A tryptophan lies in a strand at one edge of this binding site, which also takes in loop phenylalanines, histidines and arginines. The target is a pterin cluster protein from an unclassified Haloferax, possibly just one domain of it, and the binder is a 91-residue minibinder.

Target sequence: MTTTVEVNLTGHVRSAAGTHQVEFTFAGETLRAFLDAFFEAYDVRDLVIAEREADATTRGWARVEQPPGTWRKNPEGEQTRPYARVLVNGVFNENLDGFDTLLEDGDRVALMKPFLYCV

Starting binder: SSPEEEEFRIKLHYFKSKAMEALYDEFMKQGGADNPNFDPDKAIEKVLKEIDEMMKKEKVSKKDRKRMLKKIRIVLKAMAAEMLGLDHHHQ

Every structure here is computed, and it is calculation, not experiment, that decides whether a mutation strengthens binding, weakens it or leaves it alone. Each round mutates the baseline, meaning the best binder so far, and is compared with it.

Q: What does p.Tyr14Glu/p.Ala33Asp do to the starting binder?

A: Predicted binding is improved, and this becomes the baseline. In a binder loop, Ala33 rests against target Arg14 and His20. Asp33 keeps those contacts and adds a salt bridge to Arg14 and a hydrogen bond to target Thr10, which binder Met83 now also bonds through backbone. Position 14, in helix 1, goes from no steady contact to grazing target Pro68. The new charge pair is the likelier cause, though neither mutation is tested alone.

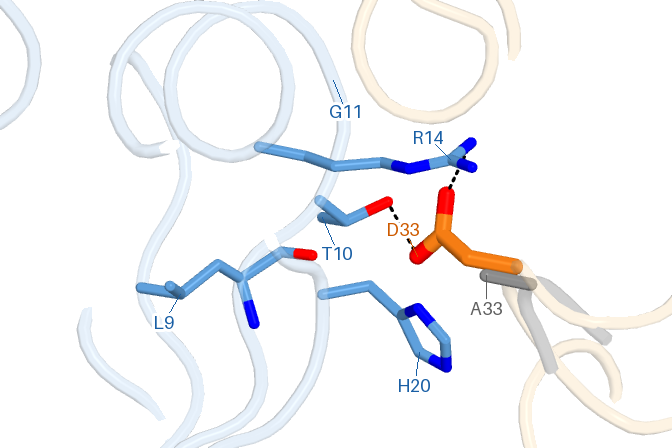
Binder p.Ala33Asp near target Thr10, Arg14 and His20, with the old side chain gray, the new one orange and target residues blue. Throughout, dashed lines are the polar contacts of just the one model drawn; the discussion ignores those that don't recur across predictions.

Q: How does p.Met20Tyr/p.Asp33Tyr/p.Met79Ile fare?

A: It underperforms badly in silico and is discarded. Tyr33 bonds to the backbone of target Gly11 but gives up the salt bridge and the Thr10 bond. Tyr20, in helix 1, trades target Arg85 for Met112, while Ile79, in helix 3, loses Met112 and keeps Phe115. The binder shifts, and any of the three could be responsible.

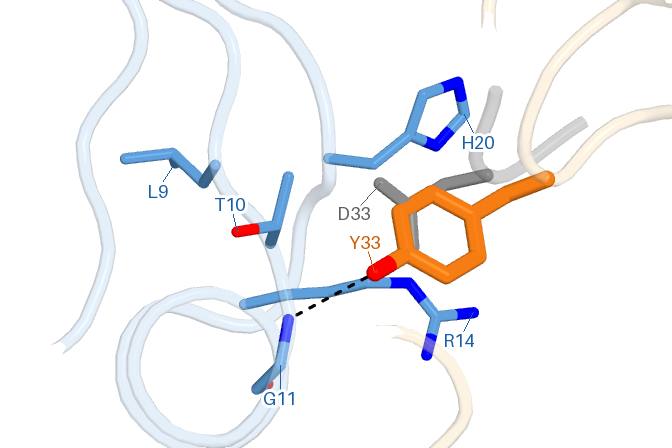
Binder p.Asp33Tyr near target Thr10, Gly11, Arg14 and His20.

Q: What follows from p.Met20Arg/p.Asp34Arg/p.Glu82Asp?

A: Predicted binding is sharply reduced, so the baseline stays. In helix 3, Glu82 hydrogen-bonds to both the backbone and side chain of target His12, which Asp82, one carbon shorter, only brushes. Arg20 puts a charge against target Phe92 and Phe115 and loses Arg85 and Tyr117. Loop residue 34 still bonds to target His20, making the other two mutations the stronger suspects.

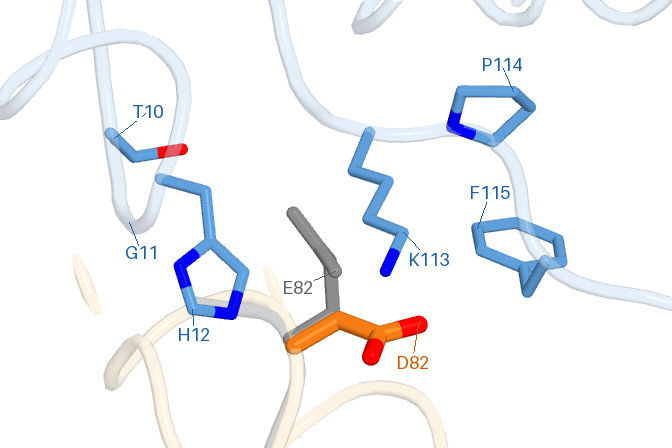
Binder p.Glu82Asp near target His12, Lys113 and Phe115.

Q: What is the effect of p.Glu82Met/p.Asp87Gln?

A: The pair is predicted to impair binding and is dropped. Met82 lies against target Lys113 and Phe115, but has no carboxylate to maintain the His12 bonds. Loop residue 87 loses only a faint touch on that histidine, so position 82 probably matters more.

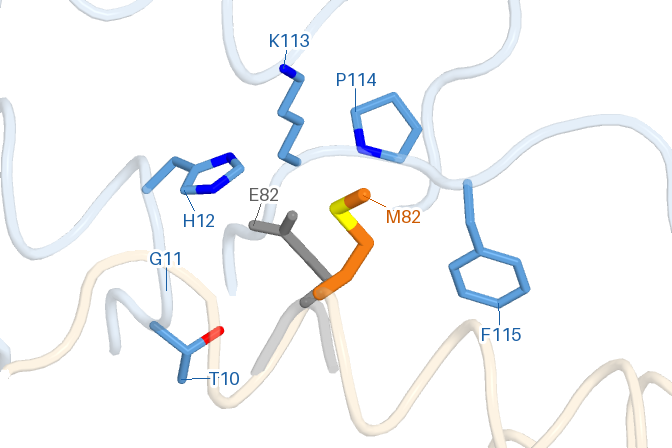
Binder p.Glu82Met near target His12, Lys113 and Phe115.

Q: Where does p.Glu14Asp/p.Met83Leu lead?

A: Predicted binding is essentially unchanged, and the baseline is retained. Position 14 skims target Gly69 in place of Pro68. In helix 3, Leu83 leans on target Thr10 but lacks the backbone bonds Met83 makes with Thr10 and Gly11. Those bonds may be dispensable, or the new packing may compensate.

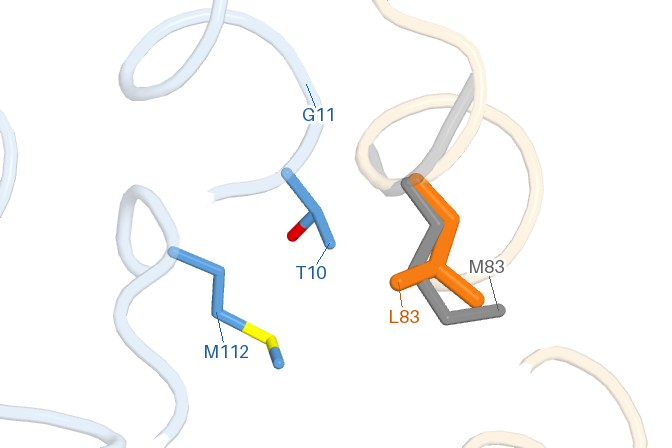
Binder p.Met83Leu near target Thr10, Gly11 and Met112.

Q: How does p.Lys16Arg compare?

A: It is predicted to be about neutral and is not adopted. Lys16, in helix 1, bonds to the backbone of target Tyr117, whereas Arg16 keeps the charge but only grazes Tyr117 and Trp61. That bond appears to contribute little.

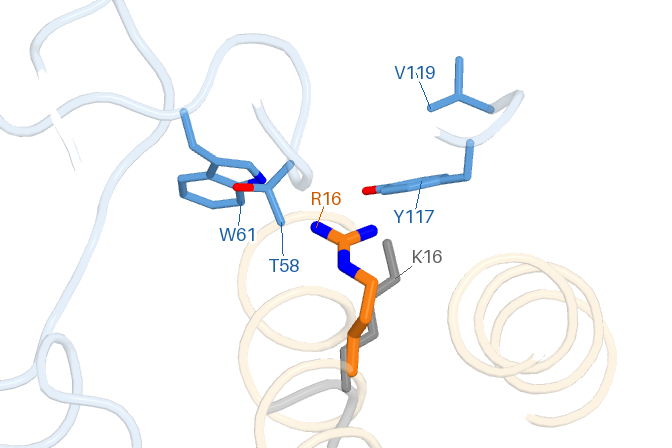
Binder p.Lys16Arg near target Trp61 and Tyr117.

Q: What happens with p.Glu14Tyr/p.Glu21Arg/p.Asp34Asn?

A: This design is far less likely to bind, by the model, and is set aside. With no reliable placement, only the old contacts can guide us. Glu21, in helix 1, lies on target Val91 and Phe92 and bonds to Asn95 and the Phe92 backbone. Arginine cannot accept hydrogen bonds as a carboxylate does, a plausible cause. Tyr14 restores the starting residue, and Asn34 alters a partner of target His20.

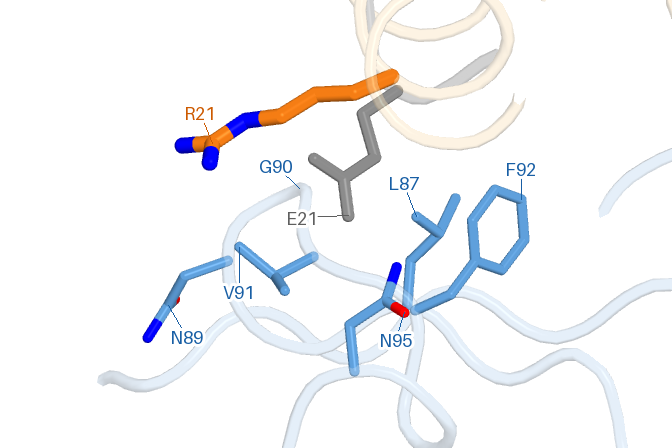
Binder p.Glu21Arg near target Val91, Phe92 and Asn95.

Q: What does p.Met20Lys do?

A: It is predicted to be severely deleterious and is rejected. Met20 nestles among target Arg85, Phe92, Phe115 and Tyr117, but the lysine variant cannot be positioned with confidence. A positive charge is presumably costly in a largely aromatic patch that already has an arginine beside it.

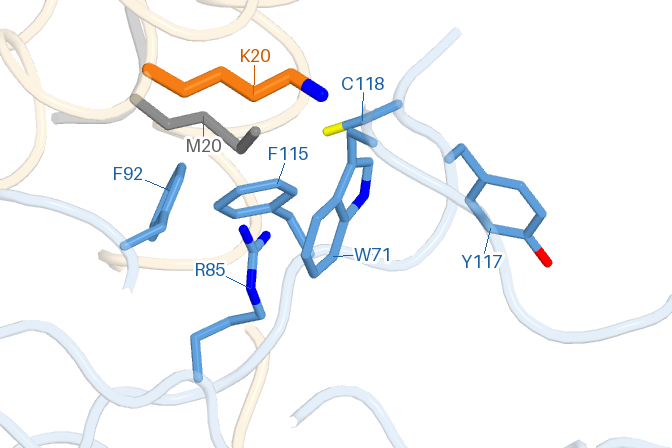
Binder p.Met20Lys near target Arg85, Phe92, Phe115 and Tyr117.

Q: How does p.Lys16Arg/p.Asp25Ala/p.His88Tyr fare?

A: It outperforms the baseline in silico and replaces it. Arg16 now rests on target Tyr117, while position 25 in helix 1 and position 88 in a loop have no steady contact before or after. As the binder resettles, its Asp33 gains a backbone bond with target Arg14 and its Ser17 loses a bond to target Asn95. Arg16 alone is neutral, and the contacts do not clearly explain the gain.

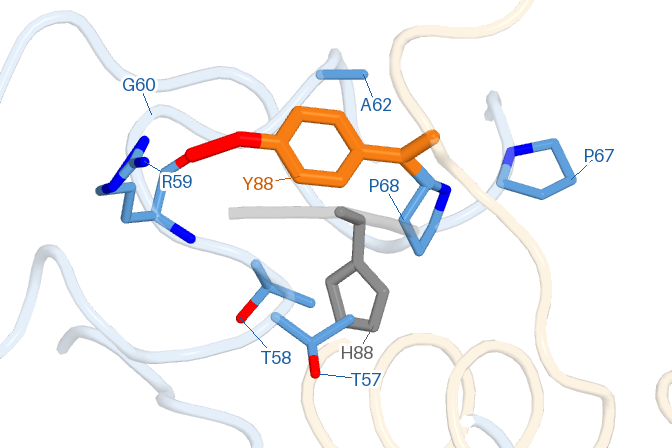
Binder p.His88Tyr near target Thr57, Arg59 and Pro68, with the old binder laid onto the new pose.

Q: What follows from p.Glu21Lys/p.Met79His?

A: Predicted binding is greatly reduced, and neither mutation is kept. No dependable complex emerges. Lys21 reverses the charge of the residue that bonds to target Phe92 and Asn95, and His79 puts a polar ring where methionine meets target Phe115. Either could do the damage.

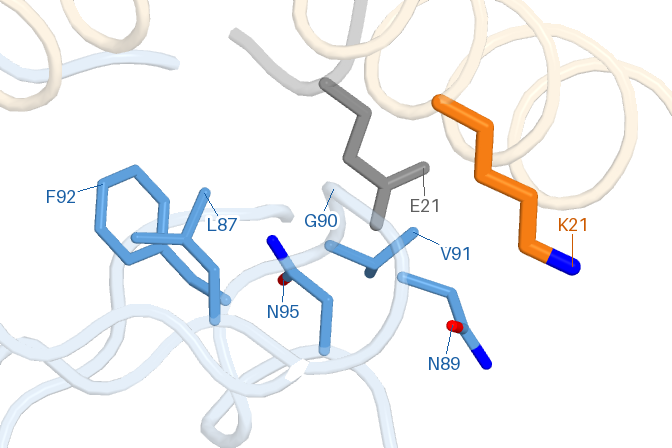
Binder p.Glu21Lys near target Val91, Phe92 and Asn95.

Q: What is the effect of p.Asp34Ser/p.Glu82Pro?

A: The design is less likely to bind, by the model, so the baseline holds. Ser34 loses the bond to target His20, and binder Asp33 loosens its hold on Arg14 and His20. Pro82 touches target Lys113 and Phe115 but forfeits the His12 bonds and may strain helix 3. New bonds from binder Arg16 to target Tyr117, and from binder Leu86 to His12, apparently fail to compensate.

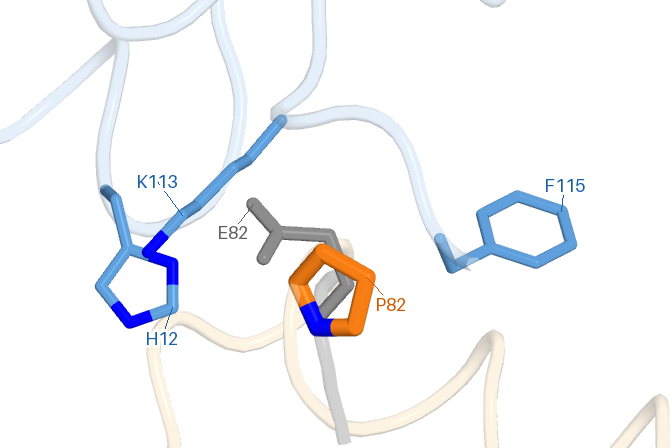
Binder p.Glu82Pro near target His12, Lys113 and Phe115, with the old binder laid onto the new pose.

Q: Where does p.Ser17Glu lead?

A: It is predicted to improve binding and is carried forward as the baseline. Ser17, in helix 1, only skims target Glu94 and Asn95. The longer, negative Glu17 forms a salt bridge with target Arg85 and a hydrogen bond to Asn95, and the pose adjusts so that binder His13 meets target Trp61. This mutation earns the credit alone, probably through its reach and charge.

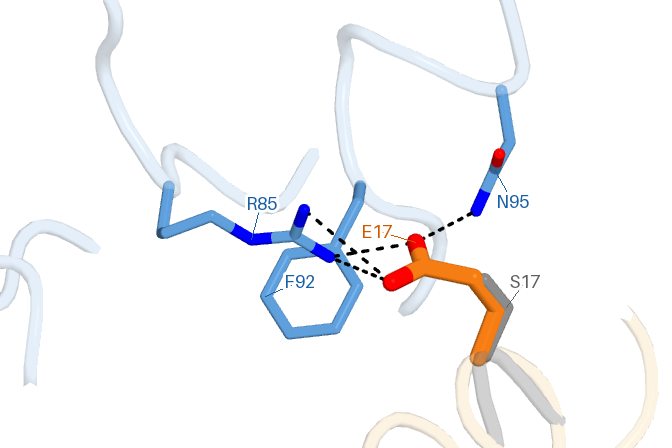
Binder p.Ser17Glu near target Arg85, Phe92 and Asn95, with the old binder laid onto the new pose.

Q: How does p.Glu21Arg/p.Leu86Phe compare?

A: It underperforms in silico by a wide margin and is discarded. Arg21 lies on target Gly90 and Val91 without bonding to Phe92 or Asn95. The binder moves, breaking the links from its Glu17 to target Arg85 and its Asp33 to target Thr10. Loop residue 86 merely brushes target His12 either way, which points toward Arg21.

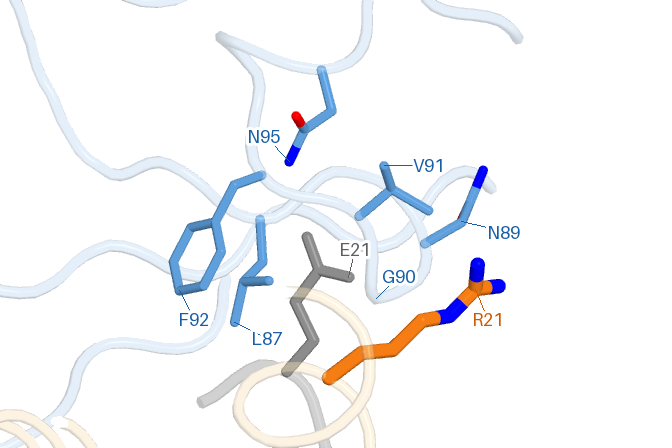
Binder p.Glu21Arg near target Gly90, Val91, Phe92 and Asn95.

Q: What happens with p.Met79Ile?

A: It is predicted to be deleterious, and Met79 stays. Both side chains touch target Met112 and Phe115, but the pose shifts and binder Val75 and Glu82 lose Phe115. Isoleucine is shorter and branches near the backbone, so it may seat helix 3 less well than flexible methionine.

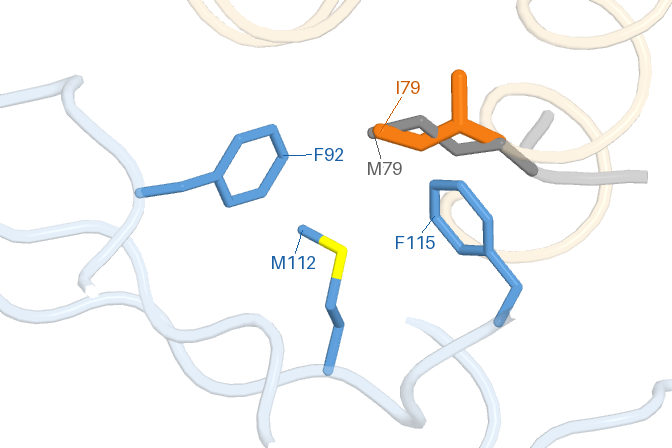
Binder p.Met79Ile near target Phe92, Met112 and Phe115.

Q: What does p.Glu17Thr/p.Glu82Thr/p.Gly85Asn do?

A: Predicted binding is much reduced, leaving the baseline in place. Thr17 loses the salt bridge to target Arg85 and hardly reaches Asn95. Thr82 bonds to target Thr57 instead of His12. Asn85, in a loop, turns glycine's faint contact with His12 into a hydrogen bond, but this and new packing in the shifted pose seem a poor exchange for both glutamates.

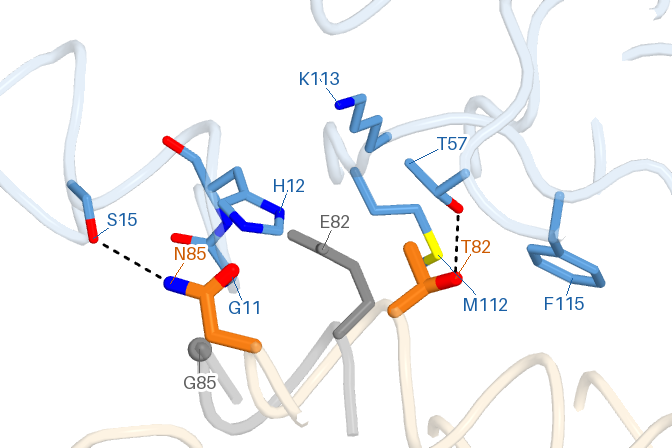
Binder p.Glu82Thr/p.Gly85Asn near target Gly11, His12, Thr57 and Phe115.

Q: How does p.Glu17Asn/p.Glu82Asp fare?

A: The pair is predicted to impair binding heavily and is dropped. Asn17 bonds to target Arg85 and Glu94 but, being neutral, makes no salt bridge. Asp82 still bonds to the side chain of target His12 but misses its backbone. The binder shifts, losing contact with target Trp61 and Tyr117. Shorter polar residues look like poor substitutes, though their individual costs are unknown.

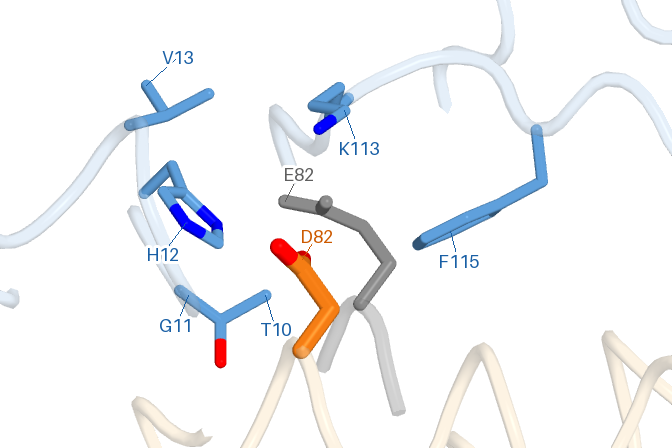
Binder p.Glu82Asp near target His12, Lys113 and Phe115.

Q: What follows from p.Glu21Tyr?

A: The design is much less likely to bind, by the model, and is rejected. Its position on the target is too uncertain to read. Tyrosine is uncharged, so the trouble at position 21 goes beyond positive charge. All three replacements tried there are larger and lack the carboxylate that bonds to target Phe92 and Asn95, which suggests a need for glutamate's shape and chemistry.

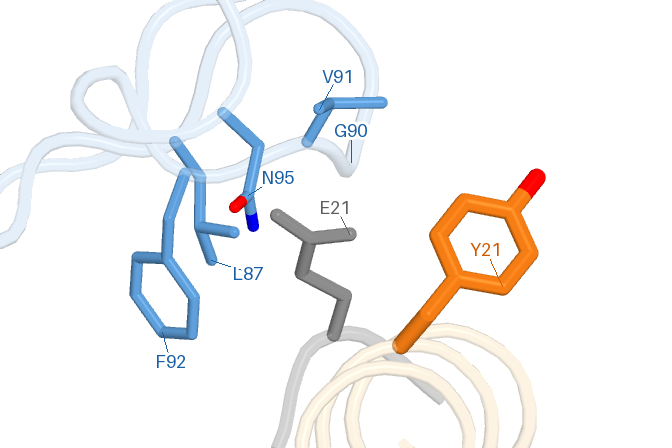
Binder p.Glu21Tyr near target Val91, Phe92 and Asn95.

Q: What is the effect of p.Asp34Glu?

A: Predicted binding is roughly unchanged, and Asp34 remains. The longer acid rests against target His20 instead of hydrogen-bonding to it, so that particular bond seems unnecessary.

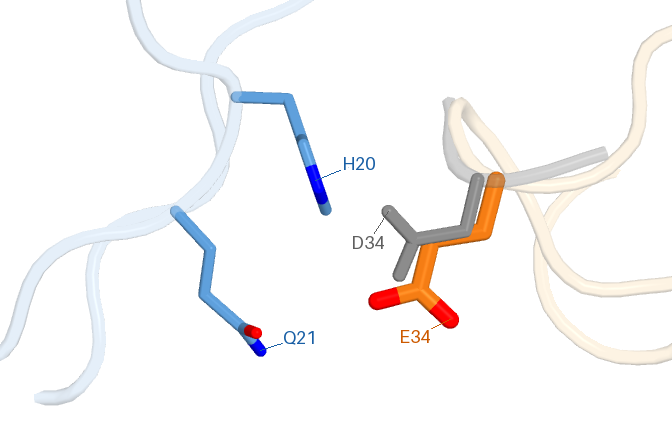
Binder p.Asp34Glu near target His20 and Gln21.

The best design overall is the baseline established by p.Ser17Glu. Relative to the start it carries p.Tyr14Glu/p.Lys16Arg/p.Ser17Glu/p.Asp25Ala/p.Ala33Asp/p.His88Tyr. Its predicted binding is greatly improved, and its interface is modelled with confidence.

Final binder: SSPEEEEFRIKLHEFREKAMEALYAEFMKQGGDDNPNFDPDKAIEKVLKEIDEMMKKEKVSKKDRKRMLKKIRIVLKAMAAEMLGLDYHHQ

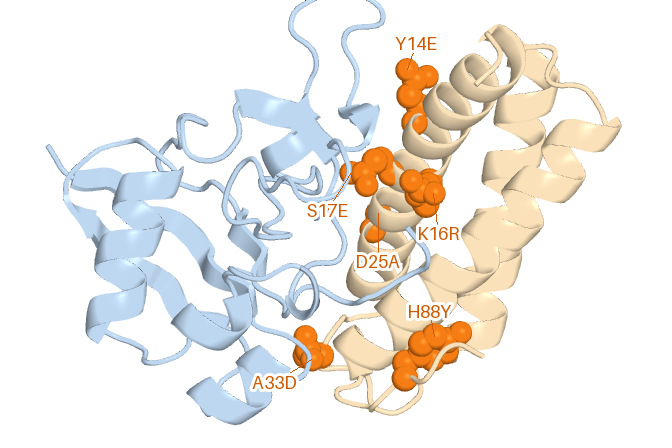
The whole final complex, with the target pale blue, the binder pale orange and side chains that differ from the start as orange spheres.

Against this target, the predictions favor acidic side chains around a hydrophobic center. Binder Glu17 pairs with target Arg85, and Glu21 bonds to target Asn95 and the Phe92 backbone. Binder Asp33 pairs with target Arg14, and Glu82 holds target His12, although neither position is tested alone.

At the center, they favor flexible methionines at binder positions 20 and 79, against target Phe92, Met112 and Phe115. Binder Tyr24 lies on target Leu87, Ala110 and Met112, binder Val75 on Phe115 and Tyr117, and binder His13 on Trp61 and Trp71, but these three are never varied. Conservative swaps appear tolerated at binder positions 14, 16, 34 and 83.

The predictions argue against positive charge or a bulky ring at binder positions 20 and 21, isoleucine at 79, and shorter or uncharged replacements for the acids at 17, 33 and 82.